The target was a SigE family RNA polymerase sigma factor from Actinomycetes, one of the proteins that direct bacterial transcription to particular promoters. The site was largely helical, with some adjoining loop, and presented both nonpolar and charged side chains to a nanobody of 115 residues.

Target sequence: MTPSEEESFTQFVRNHADGLLRLARLLVPDAAEAEDLLQTALLRLARHWSRRLDSPEGYARTVLVNLVRDRGRRSHLVPVPVPVPAVADWGPSGADHAEAIAARAQLDQILAVLPPRQRVTVVLRVIYDLSESETAAVMRCSTGTVKSNLARGLKRVSATLTSTNTSVEELAR

Starting nanobody: QVQLQESGGGLVQAGGSLRLSCAVSGITVSDATMYWYRQAPGKQRELVAIISRYFGTDYADSAKGRFTISRDNTKNTVYLQMDNLKPEDTAVYYCNAYRRRREYWGQGTQVTVSS

Folding the sequences together gives this model.
């Protein structure tokens, strides 16, 4: 990597790391794991950093999604830790952020009940507003798989939201 | 209201190139995921290319290396550059947009590749 390429990569990380970490934290319940996923995605992006990528941020997001998708067989065997709100790690303790932090912690708990492939599918379809076709392309699976994972994921989330009186669409807003 | 208008189709010899355009009104192309689909006679419509709001570009295996999707935000237009065209690329090509759980379709443009 040339010095000019190193500088542009450093600026990219400075500008986009927070958004990428936010996606990673939606995809996995553990904050340290989310940071490890981000680090892995950024290292892979750095290896391909030649200004030939159409969307460096899109590449990094795809890496995050695929890393979580590929963990699918082991996630349901790992006990879900007591959901500790890592909300104190996210930002300032102002009153304006307290309600957003509480809602995010509730979303994290709701997503944590989902197996990884269902969780990824719900995040992409509902929170990121991807179509069924785009979700299938990003996850490299059939649209039928996207449909079934979304339906199963929403069924589990709906049961949880009934106890909290919240809709998935309201959380996606 | 949202409108998608394709243009640039036509007859081309095998090995040739075409550039399709999709002029969009009613939504901003950078705020949507934009797609090119195609449908050959007697076949199901298939995805050709995606330019994602969040995930960059992606292509069907049959288009990879030959087709390039792009957008011009100042013209609110999406393009499909098709190079090294083959007779099996003959189809009606459709522009499609997805935003806020709604799909929008263009009318389609015919591409015919002669052998």
């Amino acid at each position: 990597m040339t010095p000019s390429e190193e500088e542009s990569f450093t600026q990219f990380v400075r500008n986009h790391a927070d958004g990428l970490l936010r996606l990673a934290r939606l995809l996995v319940p553990d904050a340290a794991e989310a940071e490890d996923l981000l680090q892995t995605a950024l290292l892979r992006l750095a290896r391909h950093w030649s200004r030939r990528l159409d969307s460096p941020e899109g590449y990094a997001r795809t890496v995050l999604v695929n890393l979580v998708r590929d963990r699918g067989r082991r996630s349901h065997l790992v006990p879900v830790p007591v959901p500790v709100p890592a909300v104190a790690d996210w930002g300032p303790s102002g009153a304006d952020h307290a309600e957003a932090i509480a809602a995010r912690a509730q979303l994290d708990q709701i997503l944590a009940v989902l197996p990884p492939r269902q969780r990824v599918t719900v995040v992409l379809r509902v929170i990121y507003d991807l179509s069924e076709s785009e979700t299938a392309a990003v996850m490299r699976c059939s649209t039928g798989t996207v449909k079934s994972n979304l339906a199963r994921g929403l069924k589990r989330v709906s049961a949880t939201l009934t106890s909290t009186n919240t809709s998935v669409e309201e959380l996606a807003r | 209201q949202v409108q998608l208008q394709e243009s640039g189709g036509g007859l081309v010899q095998a090995g040739g190139s075409l550039r399709l355009s999709c002029a969009v009104s009613g939504i901003t192309v950078s705020d949507a995921t934009m797609y090119w689909y195609r449908q050959a006679p007697g076949k199901q419509r298939e995805l050709v290319a995606i330019i994602s709001r969040y995930f960059g570009t992606d292509y069907a295996d049959s288009a990879k290396g030959r087709f390039t999707i792009s957008r011009d935000n100042t013209k609110n237009t999406v393009y499909l550059q098709m190079d090294n065209l083959k007779p099996e690329d003959t189809a009606v090509y459709y522009c499609n947009a997805y935003r806020r759980r709604r799909e929008y379709w263009g009318q389609g443009t015919q591409v015919t590749v002669s052998s």

On the target, the site ran from S55 to V65 and from L124 to V138, and also took in E169. Residues are numbered sequentially along each chain, not by an antibody scheme. All structures and binding changes were computed, not measured. Each design carried one substitution in its parent, the best nanobody up to that point.

G56->P, in CDR2, was predicted to be severely damaging. The glycine had only grazed the target's S55 and G58, and the proline design yielded no reliable pose. The contacts offered no explanation, and the starting nanobody remained the parent.

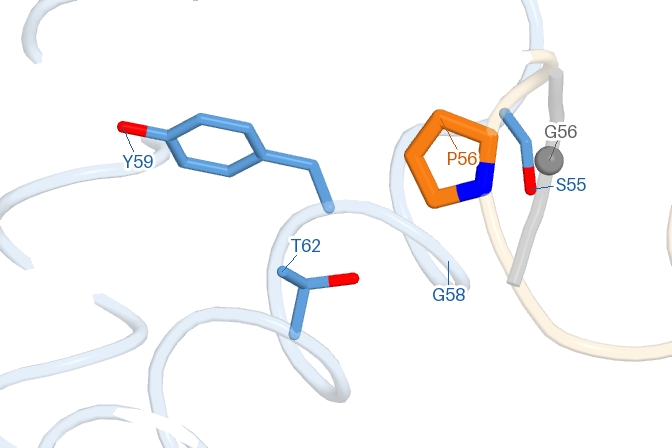
G56->P laid onto the parent's pose near target S55, G58, Y59 and T62, with the old side chain gray, the new one orange and target residues blue, as in all close-ups. In every panel, a dashed line is a polar contact in that particular model; some don't hold up in repeat predictions, and the text doesn't count them.

Also in CDR2, Y54->H was predicted to be damaging. Like tyrosine, histidine lay against the target's R61 and Y128 and kept a backbone hydrogen bond to R61. Since the partners were unchanged, the cost may have come from the smaller, more polar ring covering them less well.

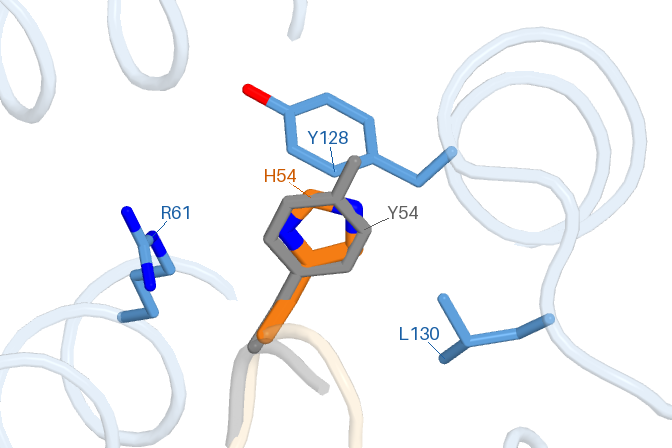
Y54->H beside target R61, Y128 and L130.

The CDR1 substitution T33->S was predicted to be advantageous. Serine retained the hydrogen bond to the target's E134 but gave up threonine's packing against it, and the nanobody's Y35 gained a hydrogen bond to the same glutamate. Removing a methyl group may have let the polar groups settle more comfortably around the carboxylate. This design became the parent.

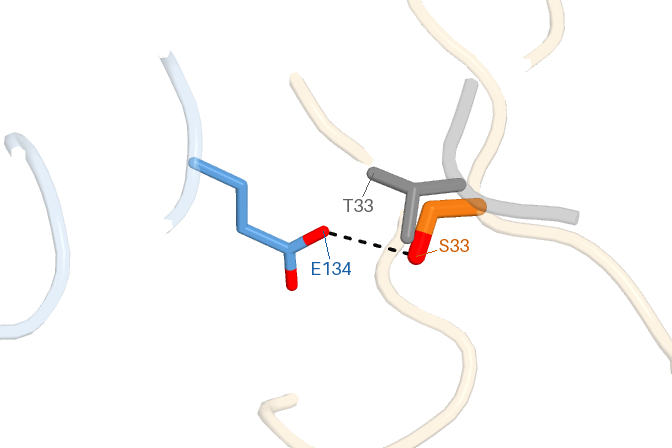
T33->S beside target E134.

S52->Y, in CDR2, was predicted to be highly damaging. The serine had supplied another hydrogen bond to the target's E134, whereas with tyrosine no dependable pose emerged. A hydroxyl at the far end of a bulky ring probably could not replace one held close to the backbone.

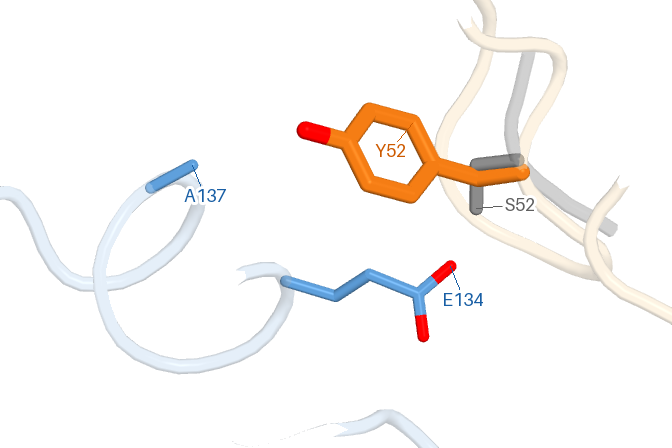
Y and S at position 52, the S52->Y substitution, near target E134 and A137.

The conservative CDR2 substitution I50->V was predicted to be severely damaging. Isoleucine had rested against the target's E134, which valine, one carbon shorter, scarcely reached. Glutamate has a nonpolar stem beneath its charge, and a close fit against this residue appeared to matter.

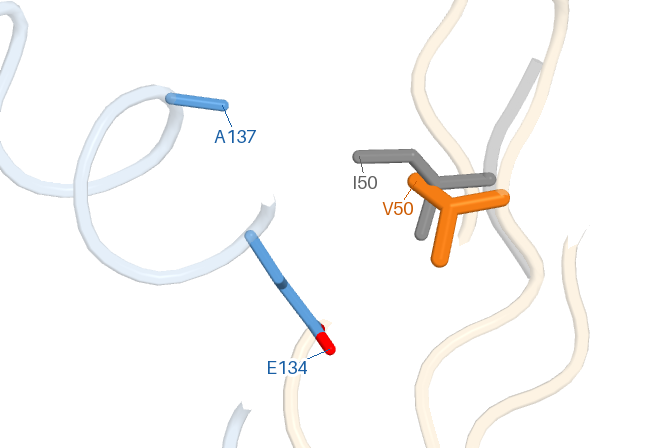
I50->V near target E134 and A137.

F55->Q was predicted to be very damaging. This CDR2 phenylalanine had nestled among the target's R61, T62, V65, L124, L130 and V138, bridging both main segments of the site. The glutamine design could not be placed with confidence, plausibly because a flexible polar amide was a poor filling for a mostly hydrophobic pocket.

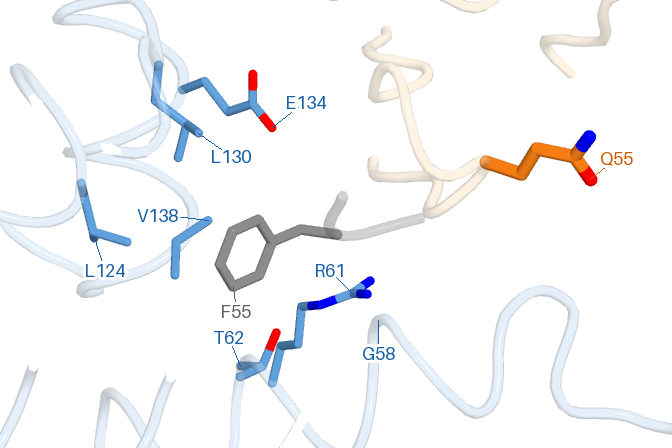
F55->Q laid onto the parent's pose among target G58, R61, T62, L124, L130, E134 and V138.

In CDR3, Y98->F was predicted to be damaging. The ring still lay along the target's D129, L130 and S131, but the hydrogen bond to R125 disappeared with the hydroxyl. That bond was the likeliest source of the loss, although the nanobody's K64 also came near the target's R140, pairing two positive charges.

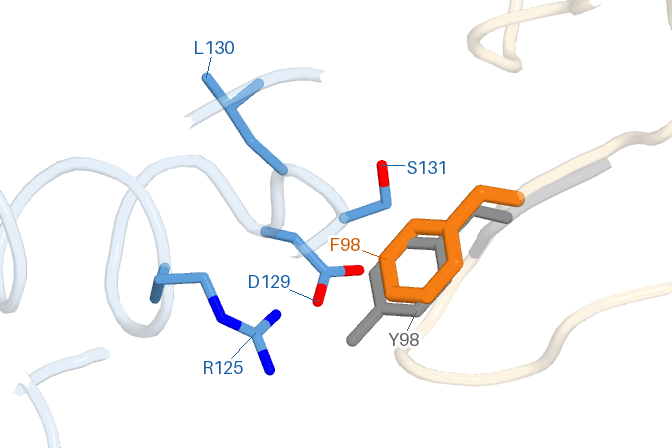
Y98->F beside target R125, D129, L130 and S131.

Y54->N was predicted to be strongly damaging. Asparagine kept the backbone hydrogen bond and packing with the target's R61, and even added a second hydrogen bond to it, but lost contact with Y128. Together with the histidine result, this suggested that a broad aromatic face was worth more here than an extra polar interaction.

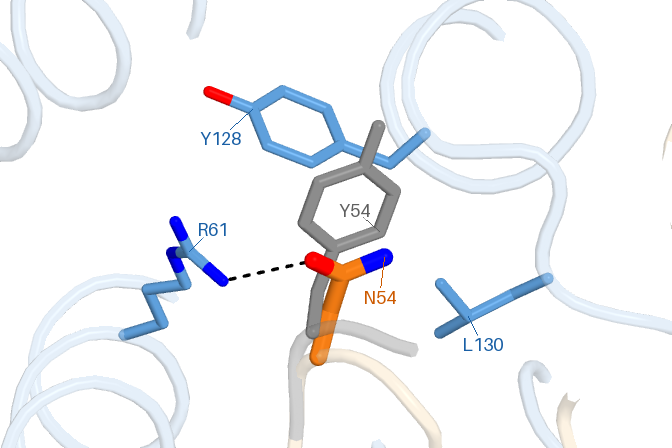
Y54->N beside target R61, Y128 and L130.

G56->P, now made in the parent carrying S33, was predicted to be advantageous. Proline packed against the target's S55 and G58, where glycine had made only glancing contact, and it may also have stiffened the loop beside the nanobody's F55. The contacts did not reveal why the same substitution had fared so differently with T33, so its benefit could not be assumed in other backgrounds. The T33->S/G56->P design became the parent.

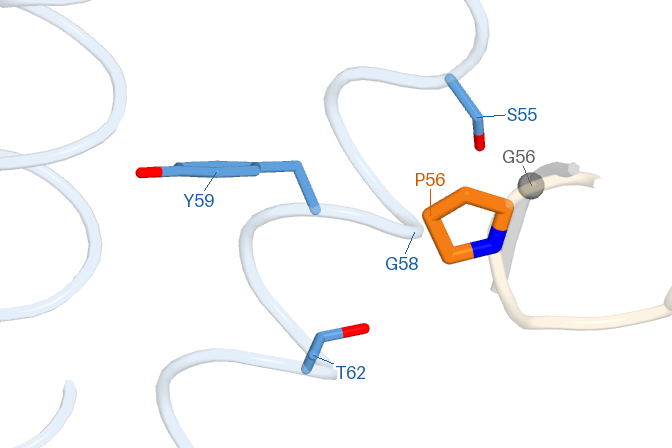
G56->P beside target S55, G58, Y59 and T62.

Y98->G was predicted to be severely damaging. Glycine forfeited both the hydrogen bond to the target's R125 and the packing along D129, L130 and S131, leaving a faint touch on D129. The penalty was larger than with phenylalanine, implying that the ring and the hydroxyl each contributed.

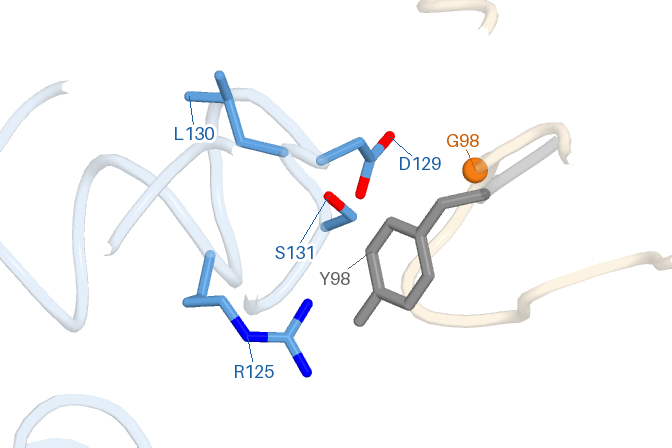
Y98->G beside target R125, D129, L130 and S131.

D58->F, in CDR2, was predicted to be tolerated, with essentially no change in binding. Phenylalanine leaned on the target's A137, which aspartate had only brushed. This small patch apparently offered little net reward, and the parent kept its aspartate.

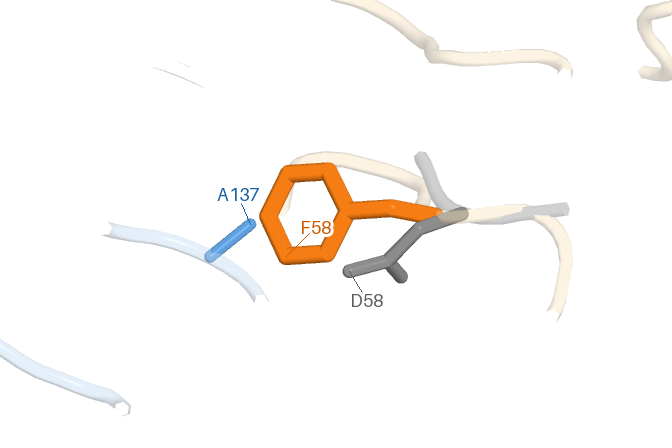
D58->F beside target A137.

I50->H was predicted to be highly damaging. Histidine still packed on the target's E134, but the nanobody's Y35 lost its packing on S131 and E134, and framework residue Y37 lost a hydrogen bond to S133. The flat, polar ring seemed to disturb its neighbors. With valine also disfavored, the position appeared to need isoleucine's particular size and shape.

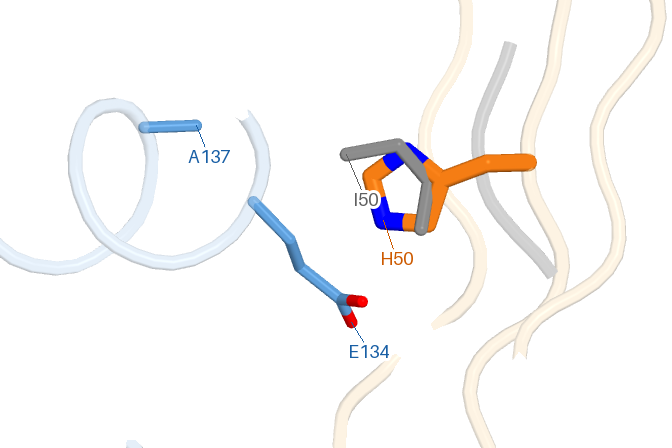
I50->H near target E134 and A137.

For P56->Y, the predicted effect was severely damaging. Tyrosine packed on the target's S55, G58 and Y59, with a hydrogen bond between its backbone and that of G58 and another backbone hydrogen bond to T62. However, the nanobody's F55 traded contact with the target's V138 for Y128. The new interactions may have come at the price of shifting that ring within its pocket.

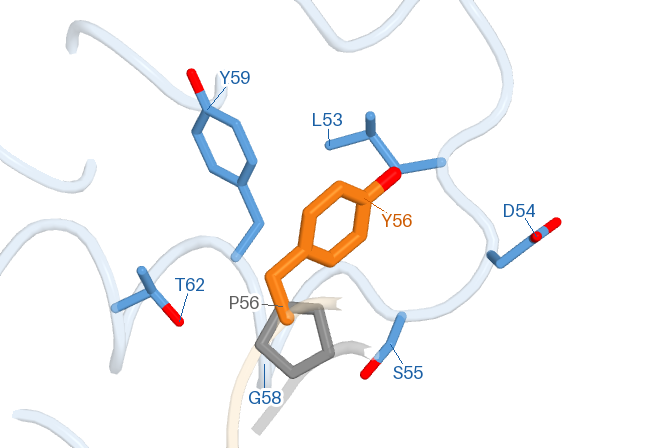
P56->Y beside target L53, D54, S55, G58, Y59 and T62.

F55->G was predicted to be very damaging. Deleting the side chain removed the ring that had joined the target's R61, T62 and V65 to L124, L130 and V138, and no credible pose remained. As with glutamine, the result pointed to this ring as a hydrophobic anchor.

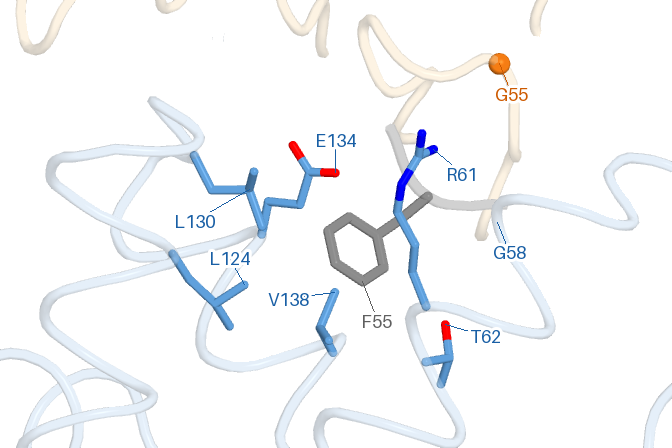
F55->G laid onto the parent's pose among target G58, R61, T62, L124, L130, E134 and V138.

In CDR1, Y35->N was predicted to be advantageous. Tyrosine had packed on and hydrogen bonded to the target's S131 and E134, including the S131 backbone, whereas asparagine made no persistent contact with the target. The nanobody's S52 gained packing on E134. Relief of crowding around the glutamate was a possible reason, though the contacts alone did not account for the gain. This design became the parent.

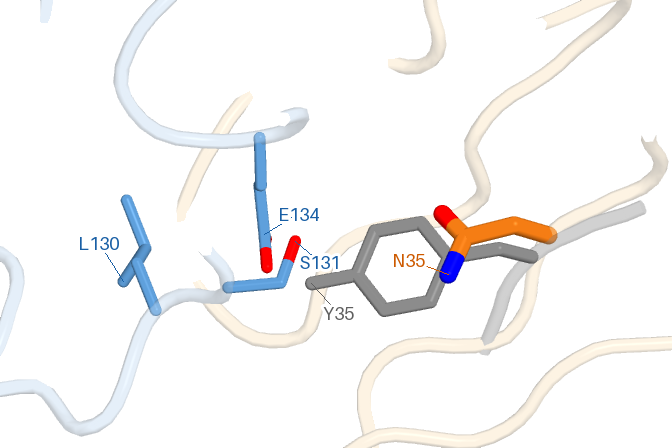
Y35->N near target L130, S131 and E134.

S52->R was predicted to be strongly damaging. Arginine replaced serine's hydrogen bond and packing on the target's E134 with a salt bridge. Meanwhile the nanobody's Y37 lost its bond to S133, and F55 left the target's L124 and V138 for Y128. Like tyrosine, arginine was probably too large for this position, despite its complementary charge.

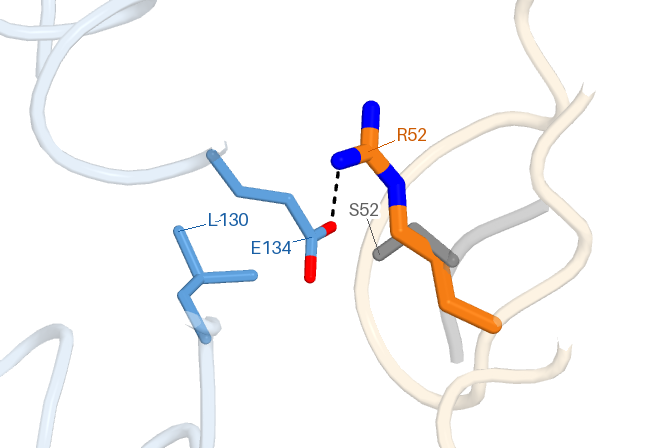
S52->R near target L130 and E134.

P56->F was predicted to be severely damaging. Proline had sat against the target's G58, but phenylalanine packed instead on A137 and V138, across the site. Both aromatic residues tried here had fared poorly, suggesting that a large ring could not be accommodated without upsetting the fit of CDR2.

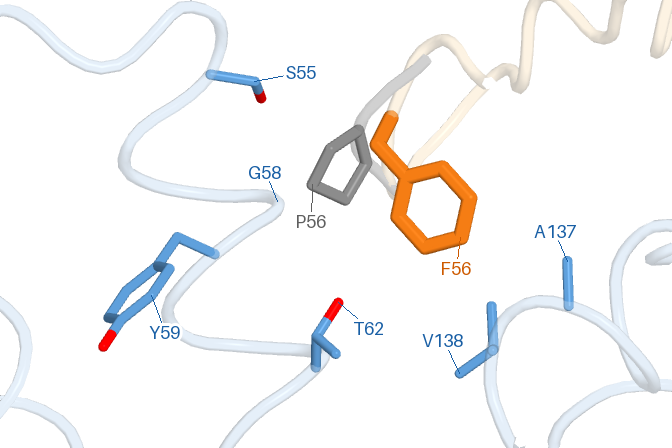
P56->F among target S55, G58, Y59, T62, A137 and V138.

The best design overall was T33->S/Y35->N/G56->P. It had a confidently modelled interface and was predicted to bind far better than the starting nanobody.

Final nanobody: QVQLQESGGGLVQAGGSLRLSCAVSGITVSDASMNWYRQAPGKQRELVAIISRYFPTDYADSAKGRFTISRDNTKNTVYLQMDNLKPEDTAVYYCNAYRRRREYWGQGTQVTVSS

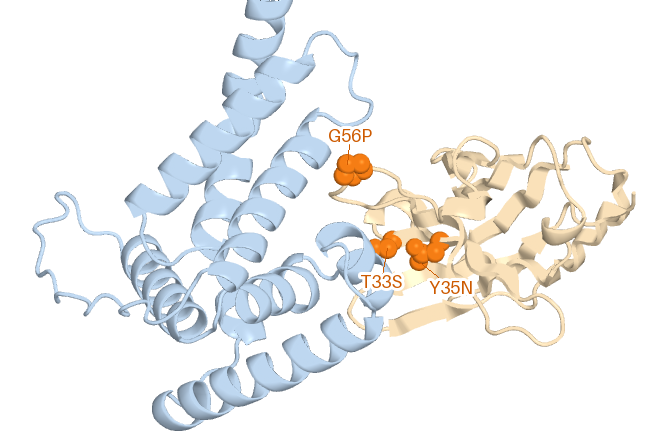
The whole final complex, with the target pale blue, the nanobody pale orange and the side chains that differ from the start as orange spheres.

The predictions favored a binder built on three aromatic residues. F55 filled the target's pocket between R61, T62, V65, L124, L130 and V138, Y54 covered R61 and Y128, and Y98 lay along D129 to S131 while hydrogen bonding to R125. Around the target's E134, they favored small hydroxyl side chains at binder positions 33 and 52, isoleucine at 50, and asparagine over tyrosine at 35. Compact proline suited position 56 once S33 was present, while 58 accepted either aspartate or phenylalanine. The nanobody's Y37 bonded to the target's S133, R100 and R101 made backbone hydrogen bonds to D129, and R101 formed a salt bridge with E169, although these positions were never varied.

The changes to avoid, by the same predictions, were shrinking the three aromatic residues, replacing I50 with valine or histidine, and adding bulk at 52 or 56. A new hydrogen bond or salt bridge did not compensate when the existing aromatic packing was disturbed.